# Reading a nanobody interface, change by change

The target is a T9SS type A sorting domain-containing protein from Flavobacterium sp., possibly just one domain of it: LSTNSFMTEALTVSPNPAQTHFTLSGGQAMHYTLYTLTGGWVSEGELTADSRTVSVVGLAPGVYLLALETEGLQQTVKVVVAP

The starting binder is a nanobody: EVQLQASGGGLVQAGGSLRLSCAASGRTDSLYRMAWFRQAPGKEREFVTAIYWRSGYTSYTDSVKGRFTISRDNAKNTVYLEMNSLKPEDTAVYYCATALRGGGLSYSDEDSYDYWGQGTQVTVSS

Modelled complex:
């Protein structure tokens, strides 16, 4: 872990569990990729200061991994999708 | 098992334009993110720009914003770098690189890229 993140605040997802969508805290622009626990790609897109909501409509209930990337750092957050 | 071939470099006067291409071959069914890095003589290689293959999202280092544009042609497995308003400071060997999956390191980190091309020289004269 040679690179320190300047985002010292943990990014959070709410609601979690999510039924139709979740929203990511903070305001930094970043690219997201949503994966199943087994590594299968589900969706991807970008989050901006004004658009930080990701739809989970149509996804099977379960645990997903949300990968977040910006210049110089990355973070992964677990997201639970509820029935 | 992805091979990258960068081309399009050359000598150009300051203020000029060049278009670089990076064609991917081999196992190209899993391209996730492609990027250009550059290395000037005596300097460390630095991030220039990246594009996410599926979403089309792009990012640029500050010094090239507004002057360089990255794009992709999914049918040809090729990315392009349109370089306008070139400056002597842009002189470098330009390398393309690709990552086959996300969730690792940031897009500006060299270690996030799995395969690298040989590079193409860009020289901008004053």
């Amino acid at each position: 872990l040679s690179t320190n993140s300047f985002m010292t605040e943990a990014l959070t997802v709410s609601p979690n569990p999510a039924q139709t969508h979740f929203t990511l805290s903070g305001g930094q622009a970043m690219h997201y990729t949503l994966y199943t626990l087994t590594g299968g790609w589900v969706s991807e897109g970008e989050l901006t200061a004004d658009s930080r909501t990701v739809s989970v409509v149509g996804l099977a209930p379960g645990v997903y991994l949300l990968a977040l990337e910006t210049e110089g750092l990355q973070q992964t957050v677990k997201v639970v999708v509820a029935p | 098992e992805v091979q990258l071939q960068a081309s399009g470099g050359g000598l150009v006067q300051a203020g000029g334009s060049l278009r670089l291409s990076c064609a991917a071959s081999g196992r190209t069914d899993s391209l996730y993110r492609m990027a250009w890095f550059r290395q000037a003589p005596g300097k460390e290689r630095e991030f220039v720009t990246a594009i996410y293959w599926r979403s089309g999202y792009t990012s640029y280092t500050d010094s090239v914003k507004g002057r360089f544009t990255i794009s992709r042609d999914n049918a040809k497995n090729t990315v392009y770098l349109e370089m306008n308003s070139l400056k002597p400071e842009d002189t470098a060997v330009y390398y393309c690189a690709t990552a086959l999956r996300g969730g690792g390191l940031s897009y500006s980190d060299e270690d996030s890229y799995d395969y690298w091309g040989q590079g193409t020289q860009v020289t901008v004269s004053s």

The site spans target strands carrying His31, Thr33, Tyr35, Glu44, Glu46, Glu69 and Gln74, plus loop residues including Trp41 and Thr70 to Leu73. Numbering is sequential along each chain, without an antibody scheme. All structures and binding effects here are computed, not measured. Changes are always in the binder, and each design is compared with the running best, initially the starting nanobody.

## The CDRs along the strands

What does Gly102Ala + Gly104Gln do in CDR3?

Result: Predicted affinity falls. The glycine backbones originally hydrogen-bond to target Tyr35 and Gln74, respectively. The variant cannot be placed reliably, and neither change can be blamed individually.

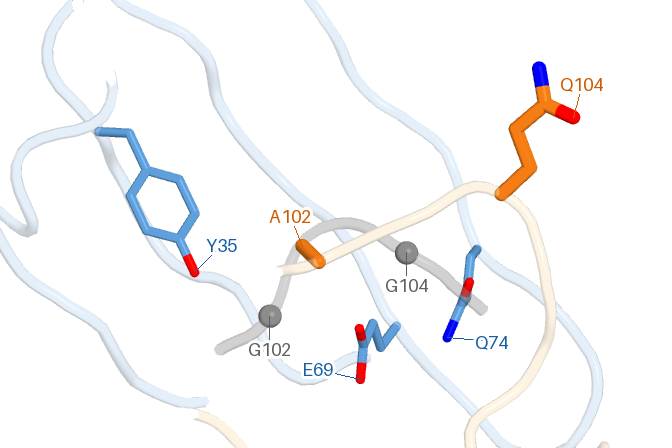
Gly102Ala + Gly104Gln near target Tyr35, Glu69 and Gln74, with old side chains gray, new ones orange and target residues blue. Here and below, any dashes link polar atoms that lie close in one sampled model; the text goes by what most predictions agree on, which may be fewer bonds.

How does Tyr52Phe fare in CDR2?

Result: It is predicted to be tolerated, with little difference, and is not kept. The ring still lies against target His31 and now rests on Glu69 instead of hydrogen-bonding to it. Two CDR3 backbone bonds disappear, while binder Phe47 and Tyr57 gain contacts, perhaps compensating.

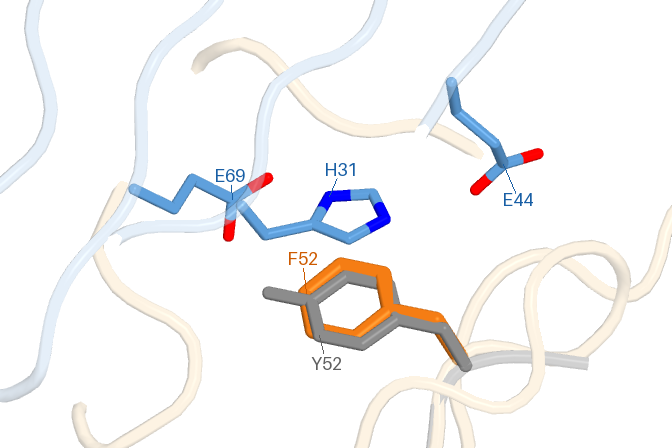
Tyr52Phe beside target His31, Glu44 and Glu69.

What follows from Arg101Gln in CDR3?

Result: A weaker binder is expected. The arginine only grazes target Tyr35, so its contacts do not explain why the variant's position becomes uncertain. Its positive charge may suit this glutamate-rich site.

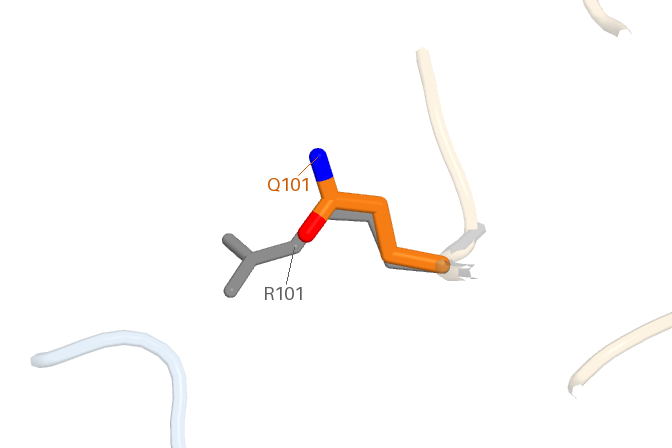
Arg101Gln overlaid on the earlier pose, with no target residue close enough to draw.

What about Tyr32Asp + Arg33Ala in CDR1, together with Ser106Phe in CDR3?

Result: The combination is predicted to be damaging, and no dependable pose emerges. Binder Tyr32 normally touches and hydrogen-bonds to target Thr33, Arg33 forms a salt bridge with target Glu69, and Ser106 skims the target's Thr70 to Gln74 stretch. Trading positive charge for negative near Glu69 is a plausible cause.

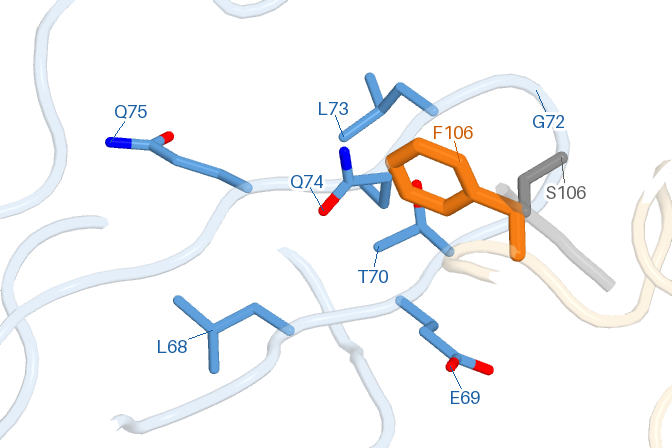
Ser106Phe overlaid on the earlier pose, near target Glu69, Thr70, Gly72, Leu73 and Gln74.

How does Tyr32Phe + Tyr57Phe + Asp109Ser compare?

Result: Predicted affinity drops, and the binding arrangement is unresolved. Phenylalanine lacks the hydroxyl with which binder Tyr32 could bond to target Thr33. However, Tyr57, lying against target His31 and Glu46, also changes, as does Asp109, which has no steady contact.

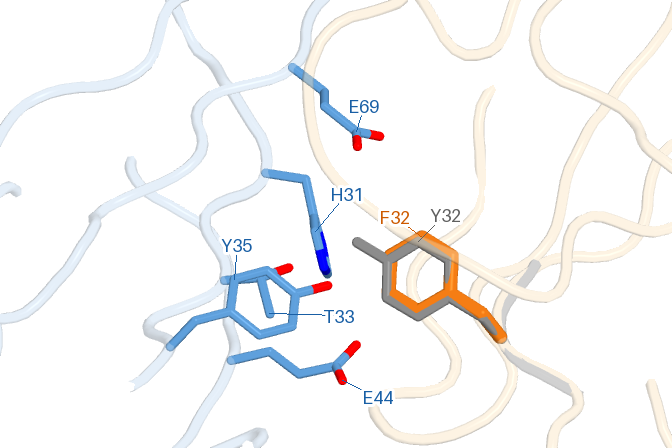
Tyr32Phe overlaid on the earlier pose, near target His31, Thr33, Tyr35 and Glu69.

## CDR3 and its neighbours around the Glu71 loop

What happens with Tyr32Phe + Ser108Gly?

Result: This design is expected to bind more weakly and has no settled placement. Glycine removes the side chain from a position touching target Glu71. Both Tyr32Phe designs lose ground, suggesting that the hydroxyl matters, though neither isolates it.

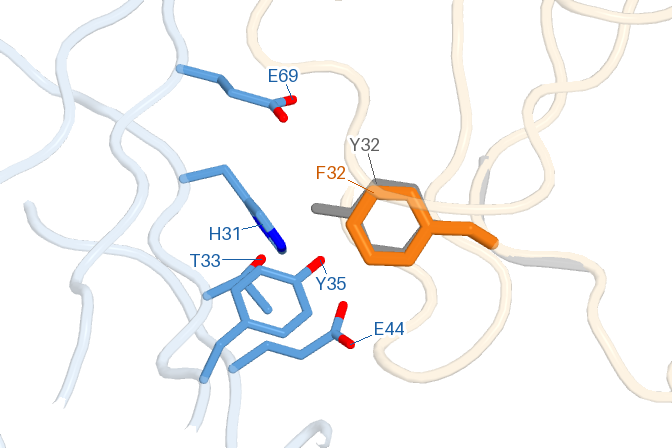
Tyr32Phe overlaid on the earlier pose, with target Thr33, Tyr35 and Glu69 nearby.

What does Asp109Gly do alone?

Result: It is predicted to be damaging, leaving the pose in doubt. Binder Asp109 has no lasting target contact, so the interface offers no explanation. The aspartate might help shape CDR3.

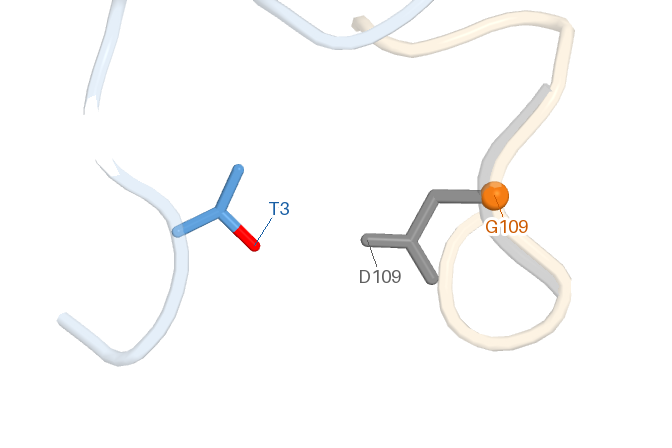
Asp109Gly overlaid on the earlier pose, with target Thr3.

And Tyr107Asp?

Result: Predicted affinity falls. Binder Tyr107 lies against target Thr70 and Glu71 and hydrogen-bonds to the Glu71 backbone, whereas the variant finds no convincing fit. Aspartate probably gives up that broad contact while bringing negative charge close to glutamates.

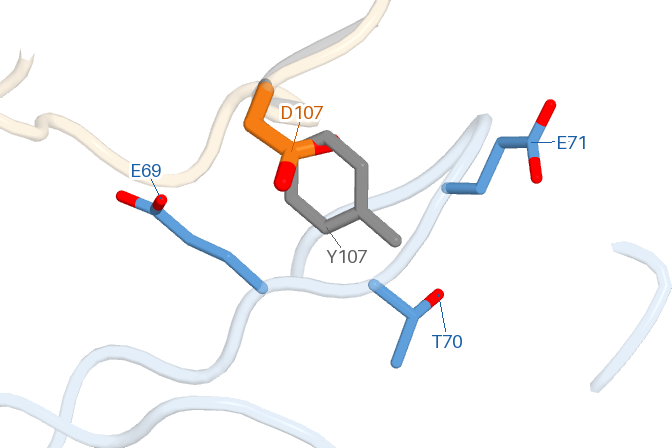
Tyr107Asp overlaid on the earlier pose, beside target Glu69, Thr70 and Glu71.

Where does Tyr52Ala + Gly104Lys lead?

Result: The model expects a weaker binder and cannot place it securely. Alanine removes the ring that meets target His31, which the tolerated phenylalanine preserved. Lysine might also disturb the backbone bond from position 104 to target Gln74.

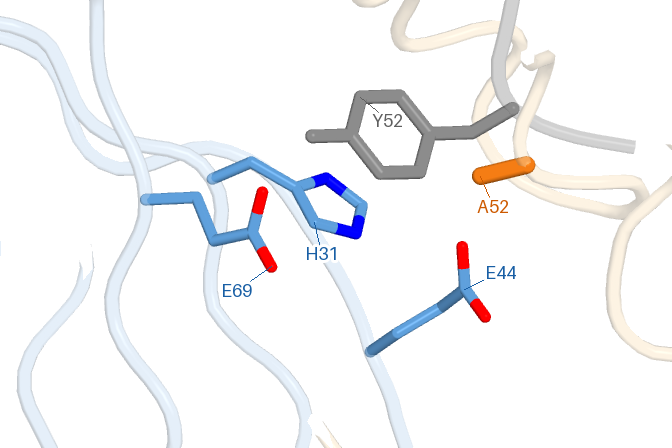
Tyr52Ala near target His31, Glu44 and Glu69.

What is the effect of Tyr57His + Ser106Pro?

Result: The pair is predicted to be damaging, with no trustworthy pose. Histidine shrinks the ring lying against target His31 and Glu46, while proline restricts the backbone where CDR3 brushes the target loop. Their effects cannot be separated.

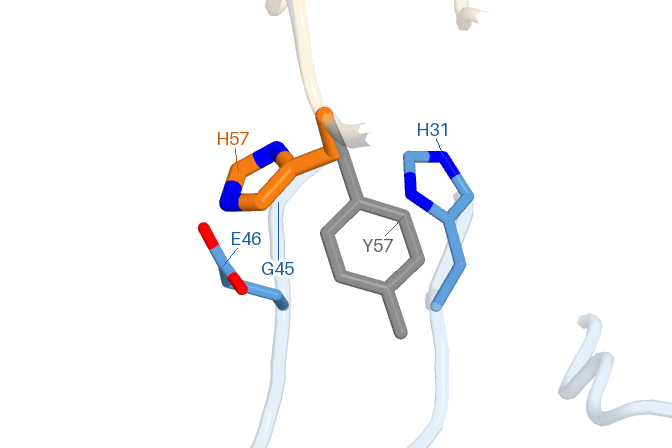
Tyr57His overlaid on the earlier pose, beside target His31, Gly45 and Glu46.

## CDR3 near Tyr35 and Gln74, CDR2 near Glu44

How does Gly102Ala + Gly104Gln + Leu105Tyr fare?

Result: Predicted affinity rises sharply, and this becomes the running best. Binder Ala102 keeps the backbone bond to target Tyr35 and now also nestles against it. Gln104 merely grazes target Gln74, and Tyr105, like the leucine, scarcely reaches Glu69 and Gln74. Elsewhere, binder Arg101 gains a bond to the target Gly39 backbone and Tyr52 settles against Glu69, while Gly103 loses its bond to Glu69.

Only Leu105Tyr separates this design from the first one tried, so it makes the difference in this background. Its sparse contacts do not explain why; it may favor a better-fitting loop shape.

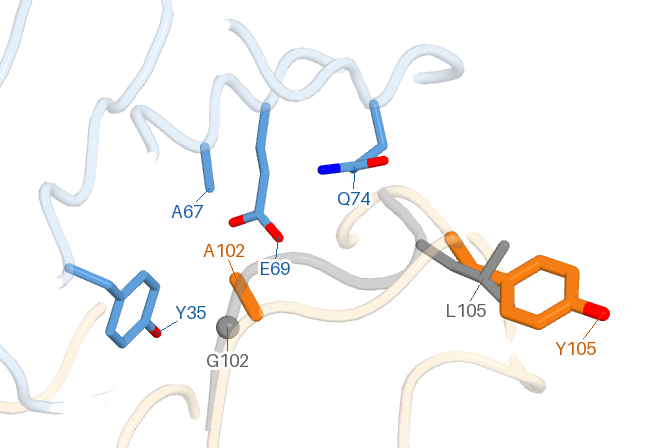
Gly102Ala and Leu105Tyr near target Tyr35, Ala67, Glu69 and Gln74.

What comes of Ser55His + Gly103Tyr + Tyr107Val?

Result: A much weaker binder is expected, with no clear pose. In the running best, Ser55 touches target Glu44, the Gly103 backbone bonds to target Gln74, and Tyr107 covers target Thr70 and Glu71. Added bulk at 103 or the missing ring at 107 could each contribute.

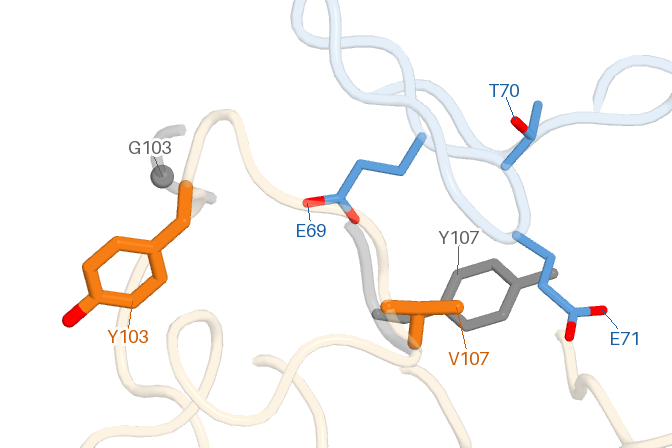
Tyr107Val and Gly103Tyr overlaid on the earlier pose, near target Glu69, Thr70 and Glu71.

What does Ser55Lys do in CDR2?

Result: It is predicted to be advantageous and joins the running best. Lysine keeps the contact with target Glu44 and also reaches Trp41. Its length and positive charge probably suit this acidic patch, although no salt bridge appears. Binder Tyr57 and Ser108 gain contacts with target Gly45 and Glu71, respectively, while Tyr32 loses a bond to Glu69.

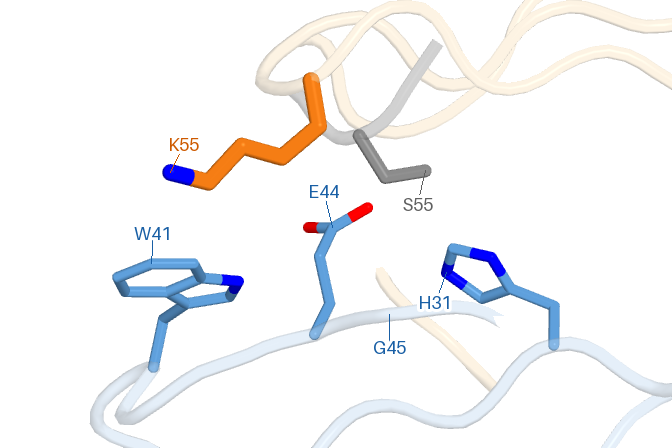
Ser55Lys among target His31, Trp41, Glu44 and Gly45.

How does Arg33Gly + Gly103Leu + Tyr105Trp compare?

Result: Predicted affinity falls steeply, and the placement becomes unreliable. The design removes the arginine paired with target Glu69, adds bulk where the backbone bonds to target Gln74, and enlarges the lightly touching ring at 105. Any of these could be responsible.

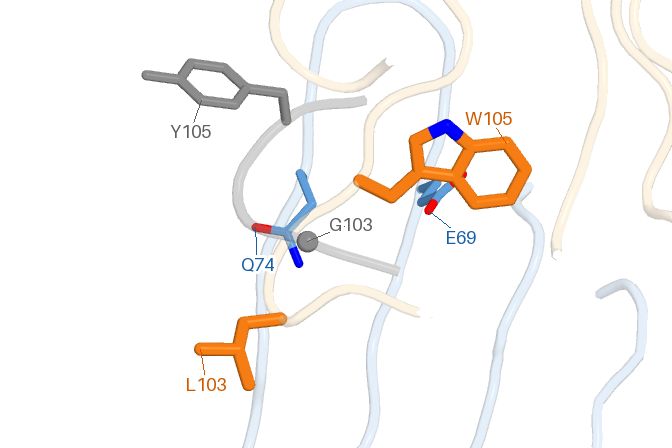
Gly103Leu and Tyr105Trp overlaid on the earlier pose, near target Glu69 and Gln74.

What about Gln104Val?

Result: Predicted affinity is essentially unchanged, so glutamine stays. Both residues only brush target Gln74, suggesting that this side chain contributes little directly.

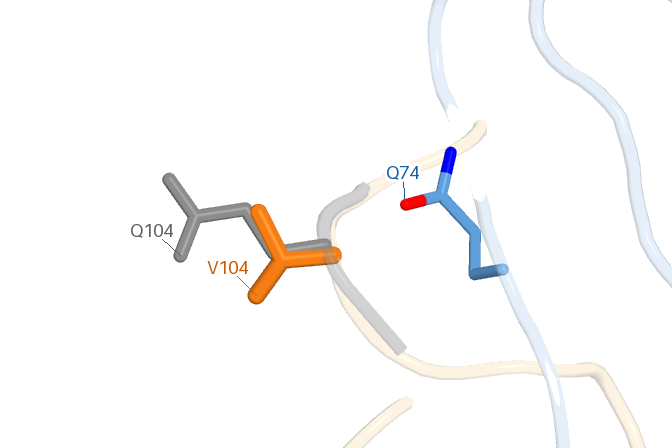
Gln104Val beside target Gln74.

What follows from Ser106Pro + Asp111Glu?

Result: This design is expected to be a stronger binder, and both changes are kept. Proline gives up serine's hydrogen bonds to the target Thr70 and Gly72 backbones but extends its contact from Gly72 and Leu73 to Gln74. Neither residue at binder position 111 steadily touches the target.

Elsewhere, binder Arg54 gains a salt bridge with target Glu44, Tyr32 regains its bond to Glu69, and Phe47 meets Glu71. Binder Lys55 leaves Trp41, and Ser108 loses a bond to the Gly72 backbone. Proline may stiffen CDR3 usefully, but it is never tested alone and fared poorly alongside Tyr57His in the starting background.

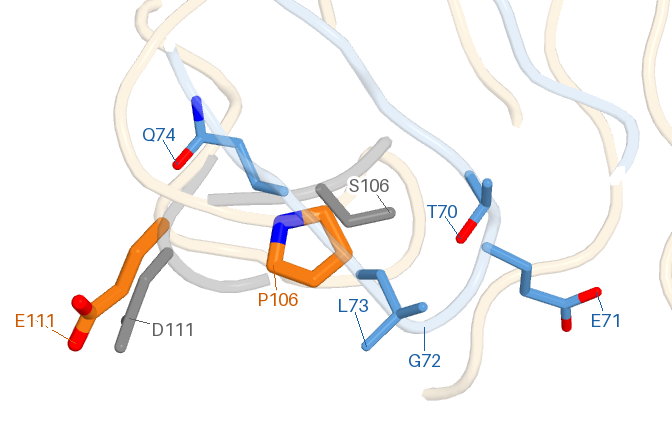
Ser106Pro + Asp111Glu with target Thr70, Glu71, Gly72, Leu73 and Gln74.

## The whole interface

The overall best carries Ser55Lys + Gly102Ala + Gly104Gln + Leu105Tyr + Ser106Pro + Asp111Glu and is predicted to bind far more strongly than the start: EVQLQASGGGLVQAGGSLRLSCAASGRTDSLYRMAWFRQAPGKEREFVTAIYWRKGYTSYTDSVKGRFTISRDNAKNTVYLEMNSLKPEDTAVYYCATALRAGQYPYSDEESYDYWGQGTQVTVSS

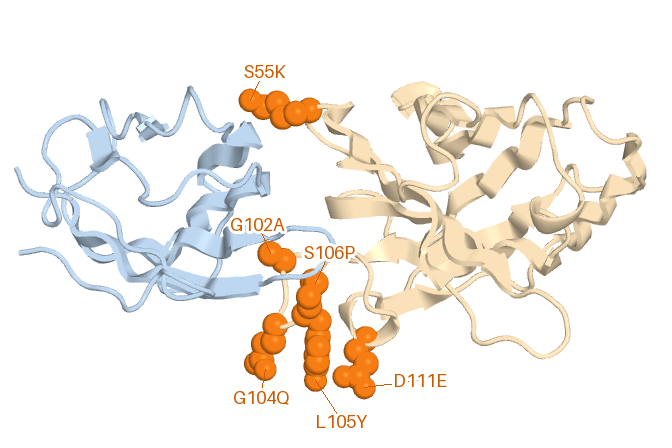
The final complex, with the target pale blue, the binder pale orange and changed side chains as orange spheres.

The predictions favor positive side chains facing the target's glutamates: binder Arg33 at Glu69, and Arg54 and Lys55 at Glu44. They also favor Arg101 beside target Tyr35 and Gly39. Aromatic rings carry much of the modelled contact, with binder Tyr32 at target Thr33, Tyr52 and Tyr57 at His31, and Tyr107 along Glu69 to Glu71. Phenylalanine can serve at 52.

In CDR3, the favored combination has small residues at 102 and 103 bonding through their backbones to target Tyr35 and Gln74, tyrosine at 105, and Pro106 and Ser108 against the target loop. Position 104 accepts glutamine or valine.

The predictions argue against aspartate at 107, glutamine at 101 and glycine at 109. Removing Arg33, replacing Tyr32 or enlarging Gly103 also looks risky, though these are tested only alongside other changes.